How can a small protein grip a surface where greasy side chains sit among charged groups and exposed backbone? Burying hydrocarbon is favorable, but every polar group stripped of water needs a new partner, and the shapes must match. Here the surface belongs to a RES domain-containing protein from Cyanophyceae, and the design is a helical minibinder of 66 residues.

Target sequence: MVLLYRISKAKYATDLSGEGARLFGGRWNLKGTPVIYTSDSTALATLETLVHFSLELVPQDFSIVTLNLPDELSTYELNFQDLPNKWWVNPAPSKLARVGQKWFEKNLEIALVVPSFVIPASEGRNYILNPKHPDFSKIEIVSVTKYIYDSRFFS

Starting binder: GEAARNRRIIRIGERLLAIAEEELRRGDDSPENRTLIRDVRLFLAFWRARAENPDYDFDEFAREYQ

Computed backbone of the complex, before any changes:
């Protein structure tokens, strides 16, 4: 059993369609491709989220969603040797989204497992889920809890 | 700008670490809190190094801190 964590606005907490990523694209997906970004620990999910927020914008109405990824479902872990130079920069190299697109189109594994650009030496991984995979219904929401950012982050 | 954003990132990490270390002092010696502390320390080491040297390499850091 692998627990995965996603921080999202509360009104979208149970929306596992991948619509947000489809509309805007991401580091590992092209616009038009629905995927769901998750992390394998709450620490990683928190830091990924906080890196993108301005201190002037206190995030409100967020939830942390816990998902269960059954062990029998196949995942594809990228090797560091397969990543382009400076894959970790902002804005992301466009090659990363194309890597994710090729993985998505093959539709063999339920998840693409990638390193975090936020915590380079961490053993934690981000899991990019394919909501169009035939076995996606086997992924279950274990819990949805209100995510309250500590006010000390913003003072 | 980018320097201001990096300072904000570092400040957020420092506050998160302080919270996690206080929870440890209050008795939360769980594996989850230990992992949080470890990961936030790695996060800070990398982002502080990048603030001082923008060319500091992500892969080099990963090798040094395995």

All structures and shifts in binding described here are computed predictions, unconfirmed by measurement. Each candidate makes one or more changes to the parent, the best binder so far, and is compared with it.

## Candidate 1: V40T

Problem: How would you characterise the impact of V40T on the bound state?

Solution: It is predicted to be stabilised. The starting binder has no reliable placement on the target, whereas this one settles with its Thr40, in helix 2, grazing target Leu47. Threonine keeps valine's shape but swaps a methyl for a hydroxyl. So faint a contact does not explain the gain. V40T is carried forward.

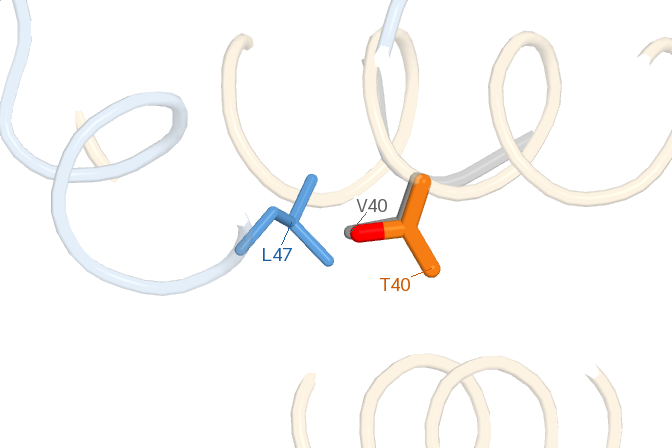
V40T beside target Leu47, with the old side chain gray, the new one orange and the target's residues blue. Only one of the repeated predictions is pictured each time, with dashes for its possible hydrogen bonds; a bond that most other predictions lack is treated as absent in the text.

## Candidate 2: I12V

Problem: Is I12V a gain, a loss or neutral for binding?

Solution: Neutral, by prediction. In helix 1, the binder's Ile12 rests against target Leu50. The smaller valine keeps that contact and also meets target Leu55, suggesting some latitude in how this greasy patch is covered. The parent stays.

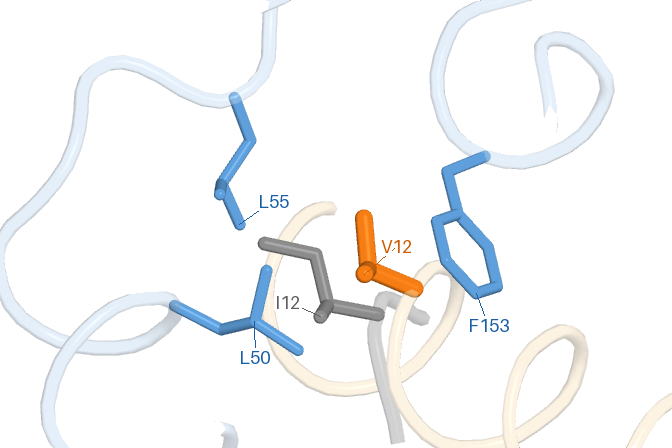
I12V with target Leu50, Leu55 and Phe153.

## Candidate 3: L16F

Problem: Should L16F be avoided?

Solution: Yes, predicted binding drops. The parent's Leu16, in helix 1, nestles against target Leu47 and Phe153; with phenylalanine, no convincing complex forms. Both side chains are hydrophobic, so the likely trouble is the ring's size and rigidity. Leucine stays.

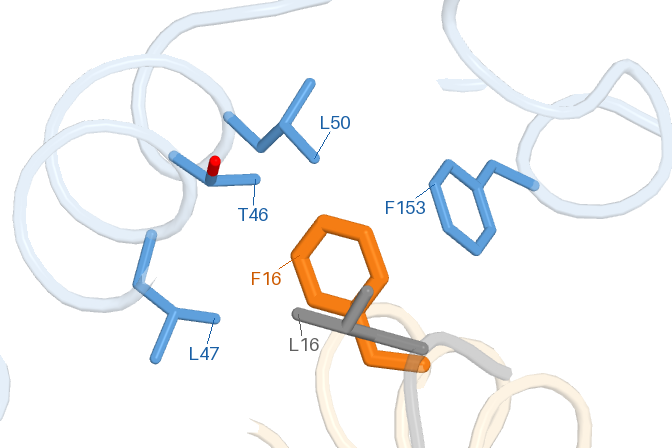
L16F among target Thr46, Leu47, Leu50 and Phe153.

## Candidate 4: R8K/R15M/F43E/F46L

Problem: For binding, is R8K/R15M/F43E/F46L an upgrade or a downgrade?

Solution: A large predicted downgrade, with no dependable bound arrangement. In the parent's helix 1, Arg8 touches target Leu55 and Arg15 hydrogen-bonds to the target's C-terminal end. In its helix 2, Phe43 lies against target Leu47, Val51, Val118 and Ile119, and Phe46 against target Pro120. Forcing glutamate's charge into that hydrophobic cluster is a plausible cause, though the four changes cannot be separated. None is kept.

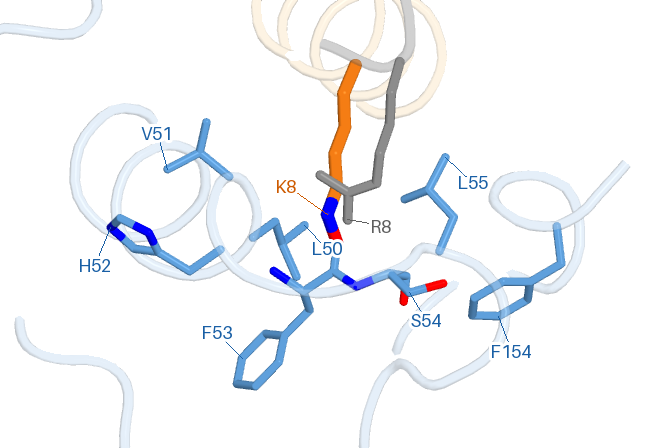
R8K near the target's Leu50 to Leu55 stretch and Phe154.

## Candidate 5: R15Y/I19E

Problem: Is R15Y/I19E likely to strengthen binding?

Solution: No, it is predicted to weaken it. The parent's Arg15 hydrogen-bonds to the backbone of target Arg152 and Ser155, while its Ile19, a turn along, leans on target Asp150, Arg152 and Phe153. The candidate has no clear placement. Glutamate may be repelled by target Asp150, but tyrosine could share the blame. Both are dropped.

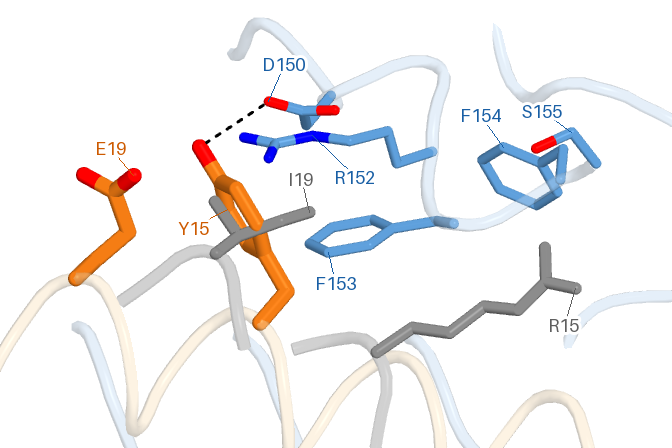
R15Y/I19E facing target Asp150 and Arg152 to Ser155.

## Candidate 6: I12M/L16I/F61L/Q66D

Problem: What does I12M/L16I/F61L/Q66D do to the bound state?

Solution: Its modelled stability is about the same. Binder Met12 keeps target Leu50 and adds Phe154; binder Ile16 keeps target Phe153 and trades Leu47 for Leu50. Binder position 61, in helix 3, lets go of target Pro120 and Ala121, and terminal position 66 no longer brushes that alanine. Binder Leu42 shifts from target Ile119 to Ser122. Gains and losses may cancel, and the parent stays.

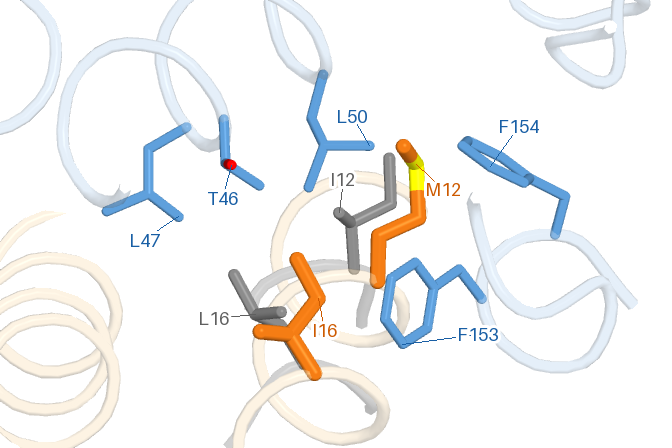
I12M/L16I with target Thr46, Leu47, Leu50, Phe153 and Phe154.

## Candidate 7: W47I

Problem: Is W47I a change to avoid?

Solution: Yes, binding is expected to fall. The parent's Trp47, in helix 2, hydrogen-bonds to the backbone of target Val118. Isoleucine offers neither an NH donor in its side chain nor a flat ring, and either loss could explain why the binder's position becomes uncertain. Tryptophan stays.

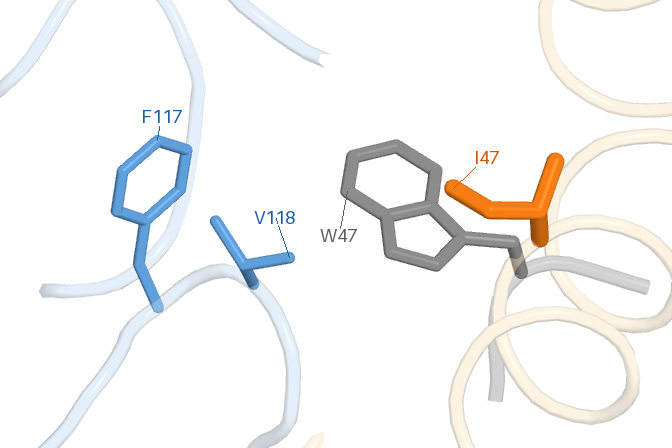
W47I beside target Phe117 and Val118.

## Candidate 8: F46L/R50E

Problem: Does F46L/R50E upgrade or downgrade binding?

Solution: It is a computed downgrade, and no settled complex emerges. In the parent's helix 2, Phe46 covers target Pro120 and Arg50 just reaches target Trp88. Aromatic rings stack well on proline, which leucine may fail to mimic, but the charge reversal could also matter. Neither is kept.

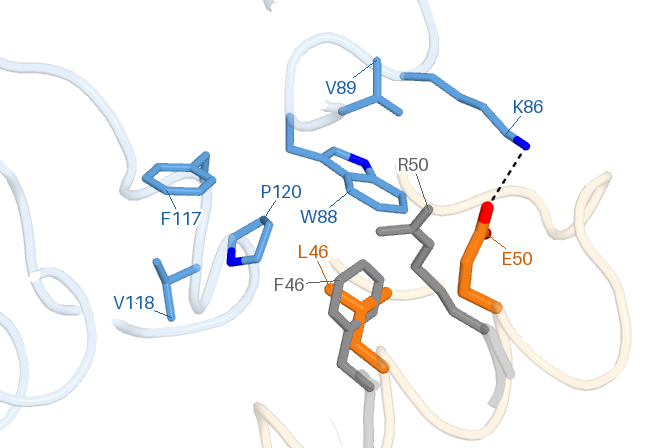
F46L/R50E near target Lys86, Trp88, Phe117 and Pro120.

## Candidate 9: F46Y/W47F

Problem: Would you expect F46Y/W47F to strengthen binding?

Solution: No, the prediction is neutral. Binder Tyr46 still covers target Pro120. Binder Phe47 loses the hydrogen bond and only skims target Val118, and binder Leu16 parts from target Leu47. Set beside W47I, this suggests that a ring at position 47 matters more than the bond, unless tyrosine is offsetting a loss. The parent stays.

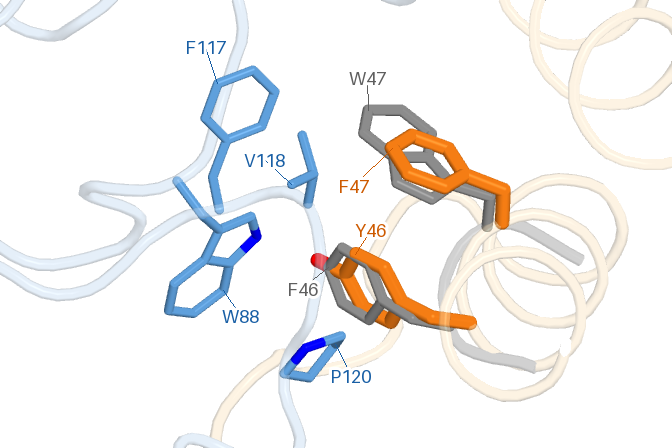
F46Y/W47F with target Trp88, Phe117, Val118 and Pro120.

## Candidate 10: R8A/F43K

Problem: How does R8A/F43K affect the bound state?

Solution: It is predicted to be strongly destabilised, with no trustworthy placement. Alanine trims the binder arginine that touches target Leu55, and lysine replaces the ring lodged among target Leu47, Val51, Val118 and Ile119. Either charge at binder position 43 now accompanies a large loss, suggesting a need for hydrocarbon, although both candidates also alter binder Arg8. The pair is dropped.

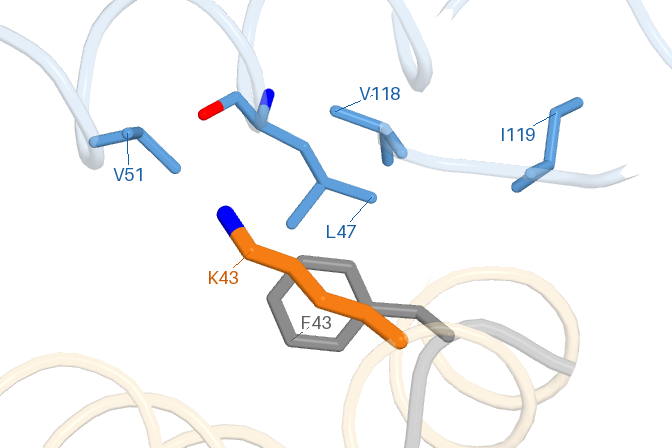
F43K among target Leu47, Val51, Val118 and Ile119.

## Candidate 11: R5H/R15W/L16F/Q66M

Problem: Would you label R5H/R15W/L16F/Q66M a gain, a loss or neutral?

Solution: A large predicted loss, leaving the complex undefined. The parent's Arg5 barely reaches target Val51 and Asn90, and its Gln66 target Ala121. Its Arg15 and Leu16 both press on target Phe153, where two bulky rings may crowd each other. L16F is already unfavorable alone, but the further drop cannot be assigned to one change. The parent stays.

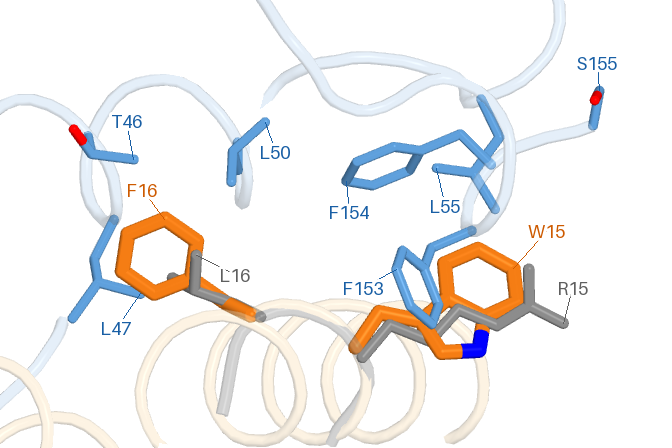
R15W/L16F near target Leu47, Leu50, Phe153 and Ser155.

## Candidate 12: R15I

Problem: Should a designer avoid R15I?

Solution: Not necessarily; it is modelled as neutral. Binder Ile15 gives up the hydrogen bonds to target Arg152 and Ser155 but lies against target Arg152 and Phe153, while binder Ile19 loses touch with that arginine. Nonpolar contact apparently compensates, perhaps because exposed hydrogen bonds compete with water and yield little. The parent keeps arginine.

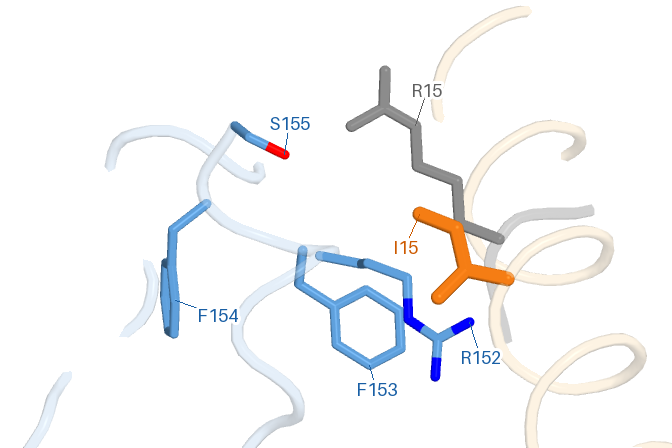
R15I alongside target Arg152 to Ser155.

## Candidate 13: L36Y

Problem: Is L36Y a step up or down for binding?

Solution: A step down, by prediction. In helix 2, the parent's Leu36 sits against the small target Ala43; with tyrosine, the binder finds no definite seat. The helices probably approach too closely here for a long ring with a polar tip. Leucine stays.

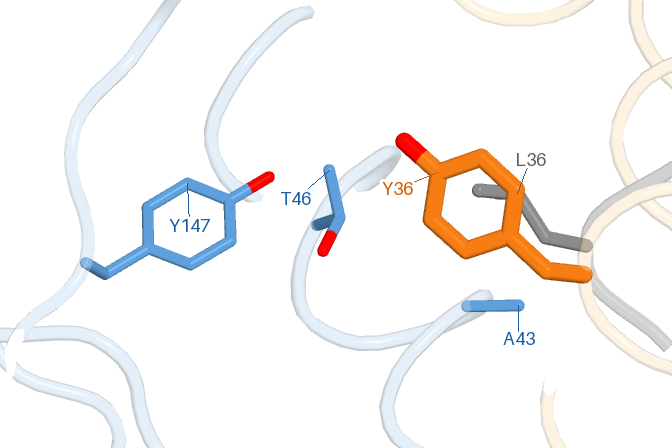
L36Y with target Ala43, Thr46 and Tyr147.

## Candidate 14: T40W

Problem: Is T40W likely to tighten binding?

Solution: No, predicted binding is far weaker. The light touch of binder Thr40 on target Leu47 might suggest a gap to fill, yet tryptophan leaves no credible complex. There is probably little room, though size alone cannot explain threonine's advantage over valine. Threonine stays.

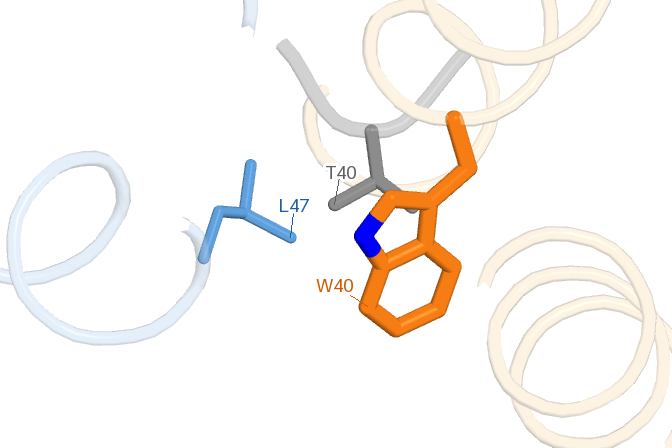
T40W beside target Leu47.

## Candidate 15: I12L/F46Y

Problem: How would you describe the effect of I12L/F46Y on the bound state?

Solution: It is predicted to be greatly stabilised. Binder Leu12 keeps target Leu50 and adds Phe153, while binder Tyr46 stays on target Pro120. The binder's Arg5 gains a hydrogen bond to target Ser54, its Ile9 meets that serine and its Leu16 reaches target Leu50, although its Asp39 loses a hydrogen bond to target Ser122.

Leucine branches farther from the backbone than isoleucine and may seat helix 1 better. Neither change is tested alone, so the credit belongs to the pair, and both are carried forward.

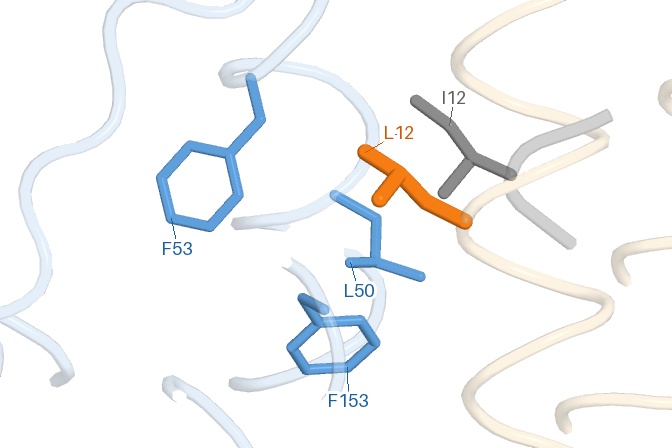
I12L with target Leu50, Phe53 and Phe153.

## Candidate 16: F58W

Problem: Does F58W count as a gain, a loss or neutral?

Solution: A predicted gain. In helix 3, the parent's Phe58 contacts target Trp87, Trp88, Phe117, Ile119 and Pro120. Tryptophan gives up target Ile119, adds Phe80 and Pro115, and hydrogen-bonds to the backbone of target Ser116 and Phe117. Its larger ring plausibly fills this aromatic pocket while its NH satisfies backbone carbonyls.

Elsewhere, binder Asp39 regains its bond to target Ser122 and binder Phe61 meets target Ala121. Binder Leu16 leaves target Leu50, and binder Arg26 nears the like-charged target Arg152. This candidate becomes the parent.

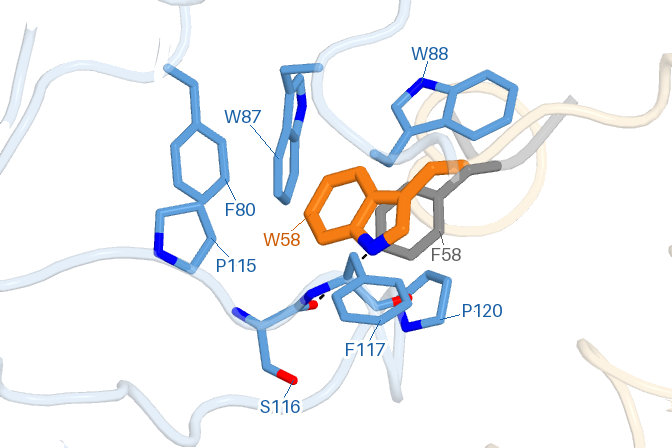
F58W among target Phe80, Trp87, Trp88, Pro115, Ser116, Phe117 and Pro120.

## Candidate 17: P31R/T35R/D55E/D59Y

Problem: Should P31R/T35R/D55E/D59Y be avoided?

Solution: No, it boosts predicted binding. In a binder loop, Glu55 forms a salt bridge with target Lys86, where the shorter aspartate has no lasting contact. Binder Asp59 only brushes target Trp87 and Trp88, whereas tyrosine rests on both and hydrogen-bonds to the former. In helix 2, binder position 35 moves from target Ala43 to Ser41, and position 31 has no regular partner before or after. Binder Leu16 picks up target Phe153, and binder Asp39 again loses target Ser122.

The salt bridge and aromatic contacts are plausible contributors, but no change is isolated. All four are kept.

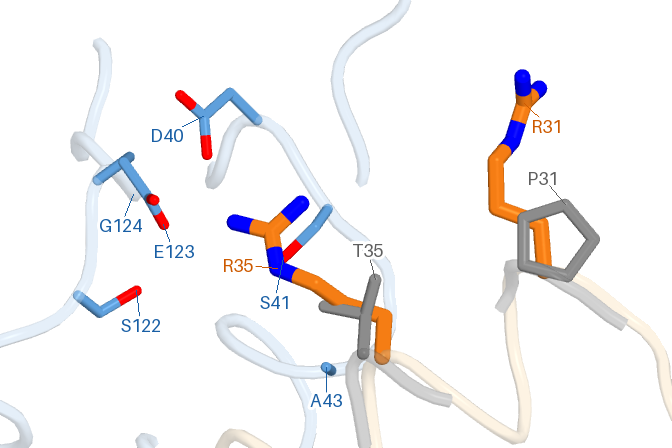
P31R/T35R with target Asp40, Ser41, Ala43 and Ser122 to Gly124.

## The resulting design

Candidate 17 is the best overall, combining I12L/P31R/T35R/V40T/F46Y/D55E/F58W/D59Y. It is predicted to bind far better than the start, through a confidently modelled interface.

Final binder: GEAARNRRIIRLGERLLAIAEEELRRGDDSRENRRLIRDTRLFLAYWRARAENPEYDWYEFAREYQ

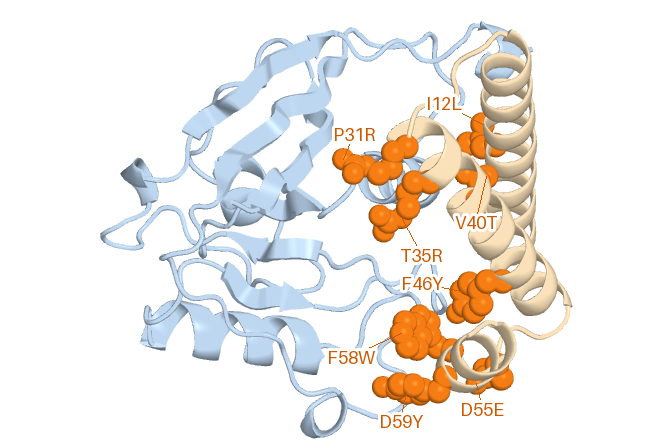
The whole final complex, with the target pale blue, the binder pale orange and side chains that differ from the start as orange spheres.

Along binder helix 1, the predictions favor aliphatic side chains: Leu12, Leu16 and Ile19 cover the region around target Leu50 and Phe153. Binder position 15 accepts arginine or isoleucine.

In helix 2, they favor an aromatic core, with binder Phe43 among target Leu47, Leu50, Val51 and Val118, binder Tyr46 on target Pro120, and a ring at binder position 47 beside target Val118. Threonine suits position 40, and leucine position 36.

In and beside helix 3, they favor rings that also hydrogen-bond: binder Trp58 in the pocket by target Trp87 and Phe117 and, less certainly, binder Tyr59, accompanied by binder Glu55 opposite target Lys86.

The predictions disfavor bulky rings at binder positions 16, 36 and 40, and isoleucine at 47. On the weaker evidence of combined changes, they also argue against either charge at 43, glutamate at 19 and leucine at 46.